Side-chain replacements in a minibinder against a nucleotidyl transferase domain protein

The target was a polymerase nucleotidyl transferase domain-containing protein from Lentisphaerota, and the sequence used may represent a single domain of it. The site combined a helix bearing leucines and a tyrosine with a neighboring strand and a cluster of acidic side chains.

Target sequence: MIEYPNVYDSTNSGMLYMIDLLVANKPKIATICKNLQIHRLEVFGSASDGRFDSSHSDIDFIVEFDNSASSLGLLDRYLALATQLERLLGREVDLLTPKSIRNSYFQKKVDESRALIYEDRTGKVSA

Starting binder, a helical design of 89 residues: MINFDFEDFGVDREDLEDLLRLFELYKAEGPLTEREIKRIANFIVLIINVNNVSKENVKRFLKFVAGYLYNFYDPEKVAEIMRIVSEKL

Predicted starting complex, target first:
Amino acid sequence: MIEYPNVYDSTNSGMLYMIDLLVANKPKIATICKNLQIHRLEVFGSASDGRFDSSHSDIDFIVEFDNSASSLGLLDRYLALATQLERLLGREVDLLTPKSIRNSYFQKKVDESRALIYEDRTGKVSA
Amino acid sequence: MINFDFEDFGVDREDLEDLLRLFELYKAEGPLTEREIKRIANFIVLIINVNNVSKENVKRFLKFVAGYLYNFYDPEKVAEIMRIVSEKL
């Protein structure tokens, strides 16, 4: 049984909840990203496809890793980011890259709901 | 049988070794969970993207990855991993 909308009207109810959760945790997300040498982290809403299911909704992140002379291996950063975000947010997370989004049928939904969460502008090497 | 002769898929050797380490990590914990399936699938996609694997080499790489996964996991679990990978490419 799908939950009724309360007083909220639109298919955005899952996205609004997700924005509140992310806003509340944004400083901690930034600390995680900085420690793991993440260049950029964005979110897009699977809830934006018209379903609200707070108990089963994954959070989809678009991540760009800083791959320059990083001392942290890719797998170690991937696992740490995924597990730390999951622990912080209490939900499963998917970590996607910008290139995979361009090749998927999800492209339209992604473009409609992308929101920047973190970007490292300090120490950034232009490439 | 131990085979470290990796074909050149355009994937950095360190990244390929990381991928194989991830497969081994979950093998010892018993049957794959849904979370582990997603993590494996998403990491395969991540590897493809960070290495800018060409469309021609992606197919060869995925055949290699699937073949390797069958050494560790039930065919149903491997099929689910590869289905998720296909959706995200």
């Amino acid at each position: 049984m799908i939950e009724y909308p309360n007083v909220y009207d639109s298919t955005n109810s899952g996205m609004l909840y997700m924005i509140d959760l992310l806003v509340a945790n944004k400083p901690k997300i930034a600390t995680i990203c900085k420690n793991l040498q993440i260049h950029r982290l964005e979110v897009f809403g699977s809830a934006s496809d018209g379903r609200f299911d707070s108990s089963h909704s994954d959070i989809d992140f678009i991540v760009e890793f800083d791959n320059s002379a990083s001392s942290l291996g890719l797998l170690d950063r991937y696992l740490a980011l995924a597990t730390q975000l999951e622990r912080l947010l209490g939900r499963e997370v998917d970590l996607l890259t910008p290139k995979s989004i361009r090749n998927s049928y999800f492209q339209k939904k992604v473009d409609e709901s992308r929101a920047l969460i973190y970007e490292d502008r300090t120490g950034k090497v232009s490439a | 049988m131990i085979n470290f002769d990796f074909e050149d898929f355009g994937v950095d050797r360190e990244d390929l070794e990381d991928l194989l380490r991830l497969f081994e990590l979950y093998k010892a914990e018993g049957p794959l969970t849904e979370r582990e399936i997603k993590r494996i699938a998403n990491f395969i996609v991540l590897i493809i993207n960070v290495n800018n694997v060409s469309k021609e080499n992606v197919k060869r790489f995925l055949k290699f990855v699937a073949g390797y996964l069958y050494n560790f996991y039930d065919p149903e679990k491997v099929a689910e991993i590869m289905r998720i990978v296909s959706e995200k490419l």

All structures and effects on binding described here came from calculation, not from experiment.

In the starting model, binder helix 2 supplied most of the interface. Its R35, K38 and R39 formed salt bridges within the target's acidic cluster of D58, E86 and E92, its F43 and L46 lay against the hydrophobic surface around target L74 and Y78, and its N49 reached target T97 and S100. Binder helix 1 gathered around target L75, while K88 on helix 4 paired with target D94. Each mutant was made from the running best and compared with it, and every replacement was in the binder.

The first mutant, L46R with N52E, was predicted to bind worse than the starting design. Binder L46 had nestled among target F65, L74, Y78 and T97, whereas arginine reached only L74. Glutamate at binder position 52 gave up a hydrogen bond to target K99. A charged group probably suited the largely nonpolar pocket poorly, although the two effects were not separated. Neither replacement was kept.

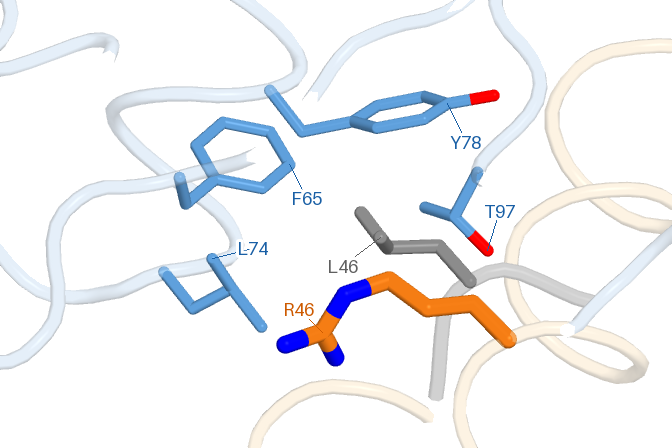
L46R is shown with target F65, L74, Y78 and T97, with the old side chain in gray, the new one in orange and target residues in blue. Here and below, any dashes link polar atoms that lie close in one sampled model; the description keeps to bonds found in a majority of the models.

The combination of K38R, E87R and K88L scored above the starting design. Arginine at binder position 38 kept the salt bridges to target D58 and E92 and added one to D94, plausibly because its broad guanidinium group can engage several carboxylates at once. Binder R87 paired with target D49, where the glutamate had made no lasting contact. Binder L88 gave up the lysine's contacts with target D94 and L96 and rested on F106. No single replacement could be credited, and all three passed into the new running best.

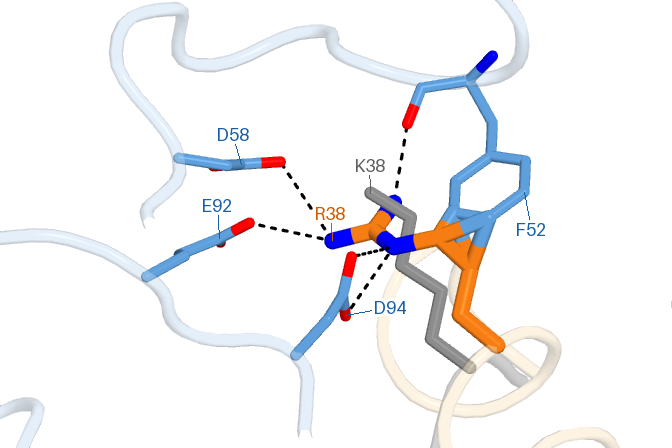
K38R is shown with target F52, D58, E92 and D94.

R35K with R87A was predicted to be harmless but no help. Lysine at binder position 35 stayed against target E92 but lost the salt bridge to E86, and alanine at 87 lost the pairing with target D49. Those bridges therefore appeared dispensable. The running best was unchanged.

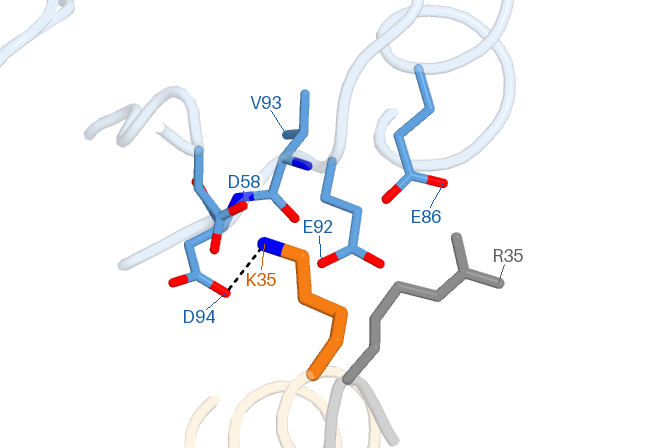
R35K is shown with target D58, E86, E92, V93 and D94.

R35K with D15N was favored by the calculation. Here binder K35 retained the arginine's contacts with target E86 and E92, and binder residue 15 only grazed target L74 in either form. Elsewhere, binder R39 gained a hydrogen bond to the backbone of target V93, and binder N42 settled against target L95. Removing a negative charge may have helped against an acidic site, but contacts at the replaced positions did not explain the gain. Both replacements were carried forward.

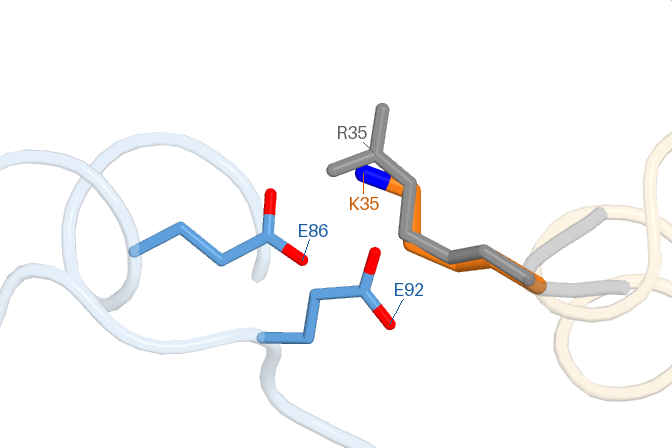
R35K is shown beside target E86 and E92.

D18E alone scored about level with the running best and was not kept. Like the aspartate, the glutamate hydrogen bonded to the backbone of target L74 and L75. It added some packing against L74, while the recently gained contacts with target V93 and L95 disappeared. The position seemed to accept a carboxylate on either length of side chain.

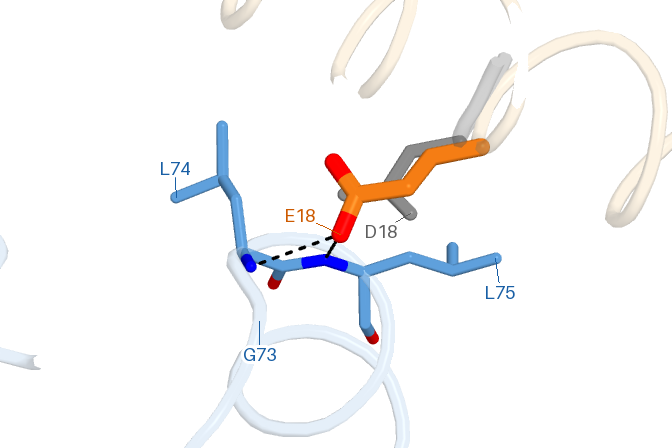
D18E is shown with target G73, L74 and L75.

R38Y with F43L was predicted to weaken binding greatly. The tyrosine made no persistent contact where arginine had bridged target D58, E92 and D94. Leucine at binder position 43 still met target L75 and Y78 but exchanged L74 for L79. The binder shifted on the target, and its D18 lost the hydrogen bond to the backbone of target L75. Loss of a positive charge facing the acidic cluster was a likely cause, though the smaller side chain at 43 may have contributed. The mutant was discarded.

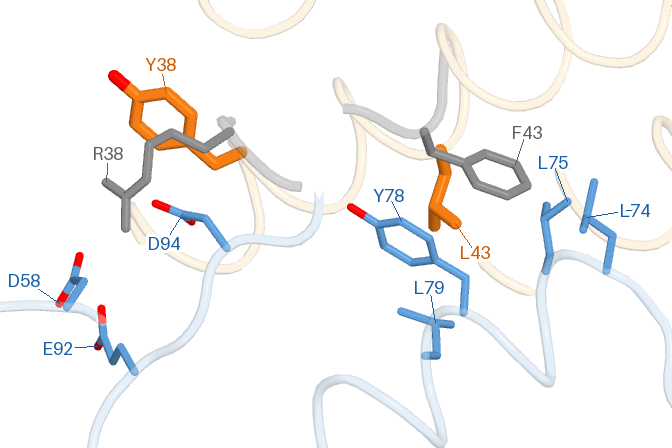
F43L and R38Y are shown with target D58, L74, L75, Y78, L79, E92 and D94.

The mutant carrying R39P and L46W scored far below the running best and was set aside. Proline preserved the hydrogen bond from the binder backbone to target Y78, but lost the arginine's links to target E86 and V93. Tryptophan touched more of the target than leucine had, extending to V63, L95 and L96. However, the binder moved, breaking the salt bridges from its K35 to target E86 and from its R38 to target D58. Proline may have distorted helix 2, or the bulky indole may have displaced it. In either case, wider contact at one position did not ensure a better design.

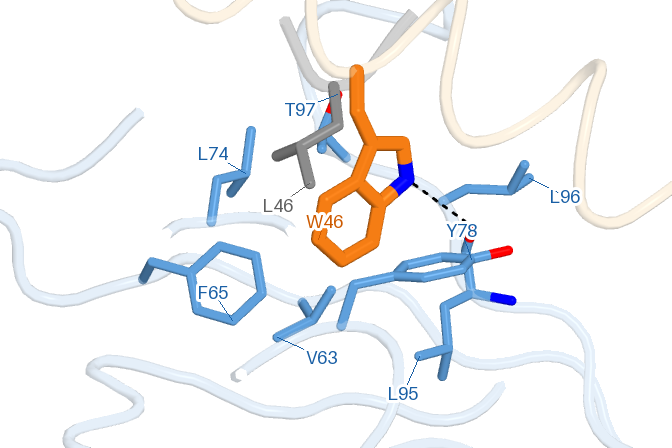
L46W is shown with target V63, F65, L74, Y78, L95, L96 and T97.

N42D with V50H was strongly disfavored by the calculation. Binder N42 had lain against target L95, whereas the aspartate touched L96 and brought its negative charge close to target D94. Histidine at binder position 50 pressed against target N67 and L74, which valine had scarcely reached. Repulsion between the carboxylates was the simplest interpretation, although crowding by histidine could not be excluded. Neither replacement was retained.

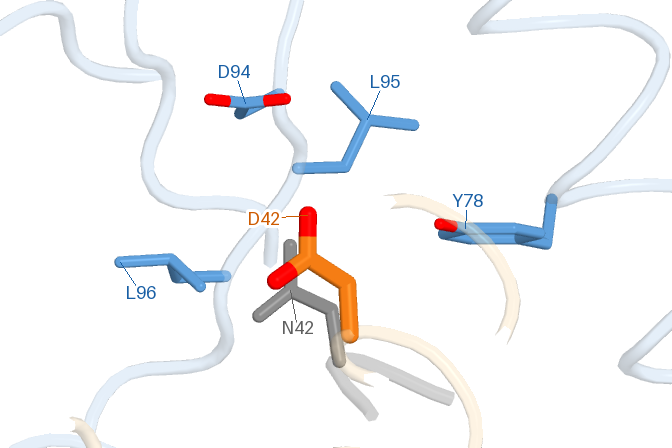
N42D is shown with target Y78, D94, L95 and L96.

R21K with R87F was predicted to bind about as well as the running best. Binder K21 remained on target L75 but lacked the arginine's salt bridge to D76. Binder F87 kept the backbone hydrogen bond that R87 by then made to target N103, and added contact with F106. The changes may have been individually minor or may have cancelled, and they were not carried forward.

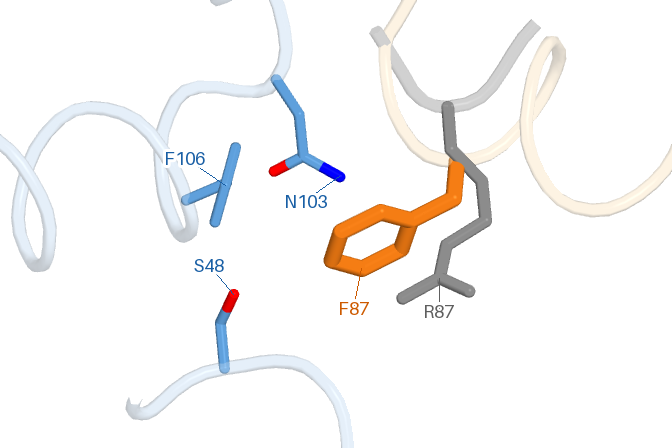
R87F is shown with target S48, N103 and F106.

Together, Y26F, R38L and N42G were predicted to be harmful, and the running best stood. Binder residue 26 lost only a glancing contact with target L79. Glycine at 42 traded packing on target L95 for a hydrogen bond from its own backbone to target T97. Leucine at 38 abolished the salt bridges to target D58, E92 and D94. As with tyrosine there, the result pointed to a need for positive charge, although neither mutant changed that position alone.

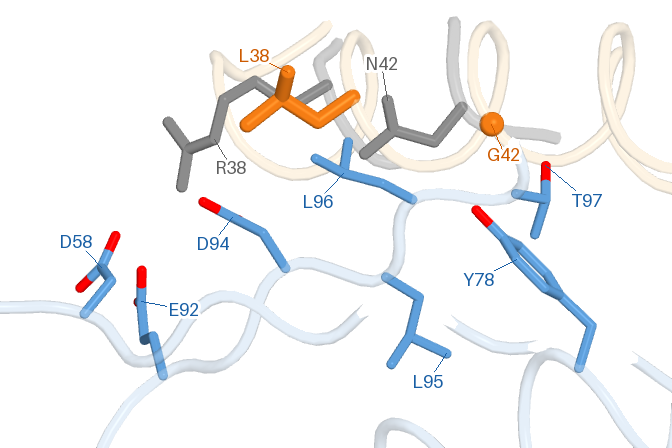
R38L and N42G are shown with target D58, Y78, E92, D94, L95, L96 and T97.

K55E with R60K left predicted binding essentially unchanged and was not adopted. Both positions lay on binder helix 3, away from the center of the interface. Residue 55 merely brushed target R102 with either charge, and residue 60 had no regular target partner, which probably explained the indifference.

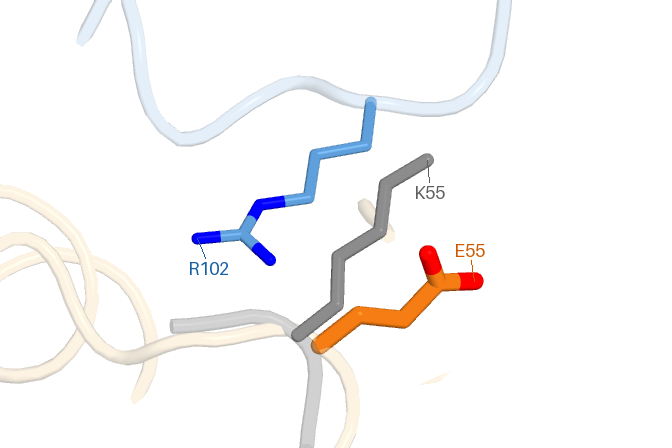
K55E is shown near target R102.

The single replacement D18M was predicted to bind much worse and was rejected. Methionine lay against target G73, L74 and L75 but did not reproduce the aspartate's hydrogen bonds to the backbone of L74 and L75. These residues sat at the beginning of a target helix, where backbone NH groups typically lack partners and a carboxylate can cap them. Since glutamate had been tolerated, the likely requirement was this capping interaction, for which nonpolar contact was a poor substitute.

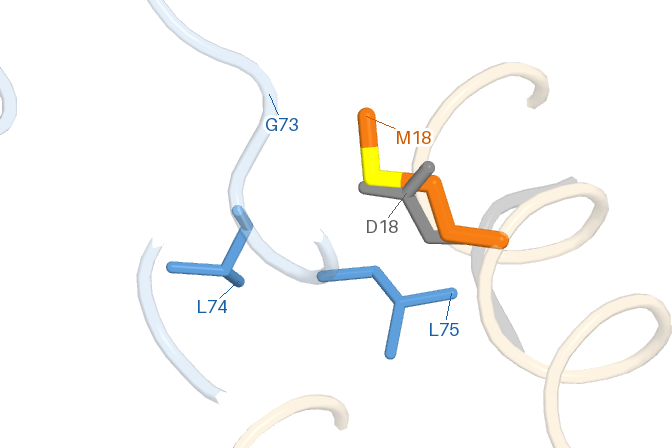
D18M is shown with target G73, L74 and L75.

N49H alone was predicted to strengthen binding. In the running best, binder N49 hydrogen bonded to target T97 and leaned on K99. Histidine preserved both interactions and also packed against target T97 and S100, suggesting that its ring offered more surface while still meeting the polar requirement. Binder R39 gained contact with target A82, and binder L88 with target L96 and S100, while binder N42 and R87 lost their contacts with target L95 and N103, respectively. This mutant became the running best.

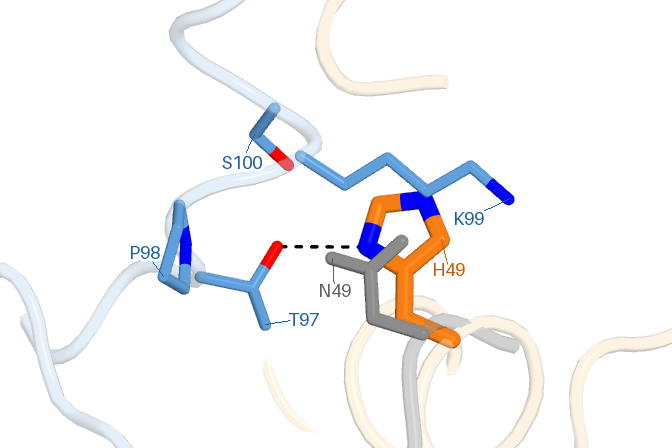
N49H is shown with target T97, P98, K99 and S100.

D18I with L25A scored far below the new running best and was dropped. Binder D18 had hydrogen bonded to the backbone of target L75, while binder L25 had only skimmed target L79. The mutant could not be placed reliably on the target, so its contacts could not be interpreted. The outcome was consistent with a need for the carboxylate at 18, although removing the leucine might also have disturbed the binder's own packing.

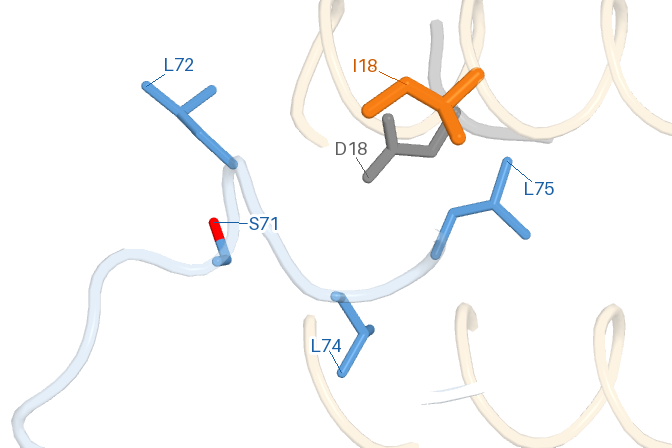
D18I is shown with target S71, L72, L74 and L75.

D12E was neither favored nor disfavored by the calculation. This binder loop position made no sustained contact with the target as either acid, so an extra methylene group presumably had little to act on. Aspartate was retained.

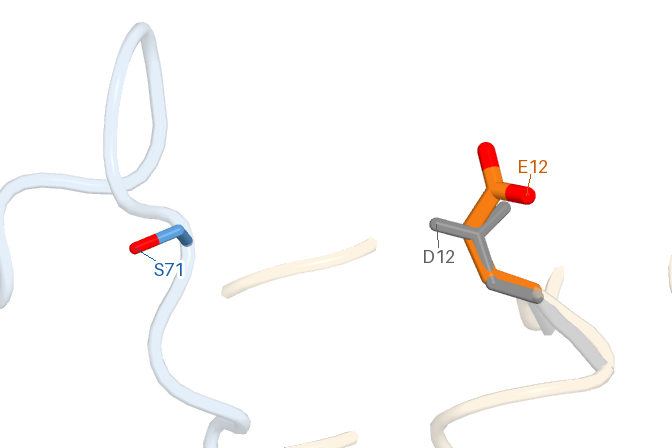
D12E is shown with target S71.

L22M was predicted to be harmless, with no gain to carry forward. Methionine on binder helix 1 maintained the leucine's contact with target L75 but not with L79, while binder D18 regained a hydrogen bond to the backbone of target L74. Either nonpolar side chain appeared adequate here.

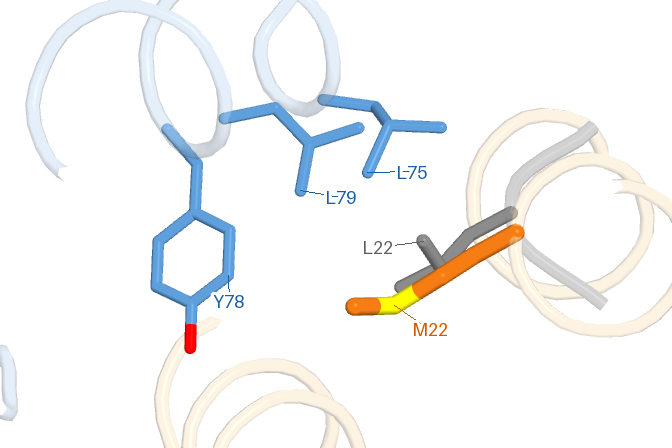
L22M is shown with target L75, Y78 and L79.

D18E with E36Q scored about the same as the running best, which stayed in place. Binder E18 hydrogen bonded to the backbone of target L74 as well as L75, and binder residue 36 had no stable target contact before or after. The result again suggested that either acid could serve at position 18.

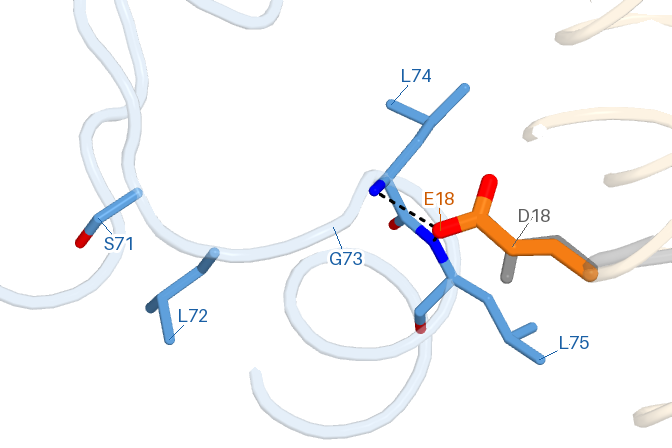
D18E is shown with target S71, L72, G73, L74 and L75.

The best design overall was thus the one obtained with N49H, which differed from the start by D15N, R35K, K38R, N49H, E87R and K88L. It was predicted to bind far better than the starting design, and its interface was modelled with confidence.

Final binder sequence: MINFDFEDFGVDRENLEDLLRLFELYKAEGPLTEKEIRRIANFIVLIIHVNNVSKENVKRFLKFVAGYLYNFYDPEKVAEIMRIVSRLL

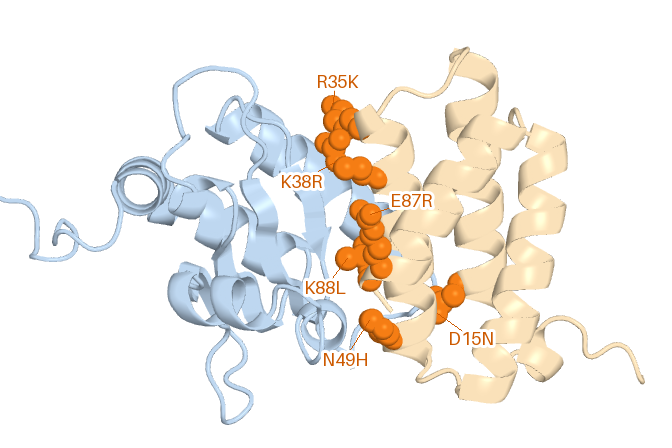
The whole final complex is shown with the target in pale blue, the binder in pale orange and the side chains that differ from the start as orange spheres.

Taken together, the predictions favored a binder whose helix 2 matched each part of the site in turn. Positive side chains at binder positions 35, 38 and 39 faced target D58, E86, E92 and D94, with arginine at 38 and 39 and either lysine or arginine at 35. Nonpolar F43 and L46 covered the surface around target L74 and Y78, and histidine at 49 combined a hydrogen bond with packing near target T97. On helix 1, the predictions favored aspartate or glutamate at 18 to meet the target backbone, and accepted leucine or methionine at 22 against target L75. On helix 4, L88 added contact with target L96 and S100. The preferences at binder positions 18 and 49 were the clearest, because single replacements established them.

The predictions disfavored a nonpolar residue at binder position 18. On the less direct evidence of combined replacements, they also argued against removing the positive charge at 38, placing an acid at 42 beside target D94, introducing proline at 39, or putting a charged or very bulky side chain at 46.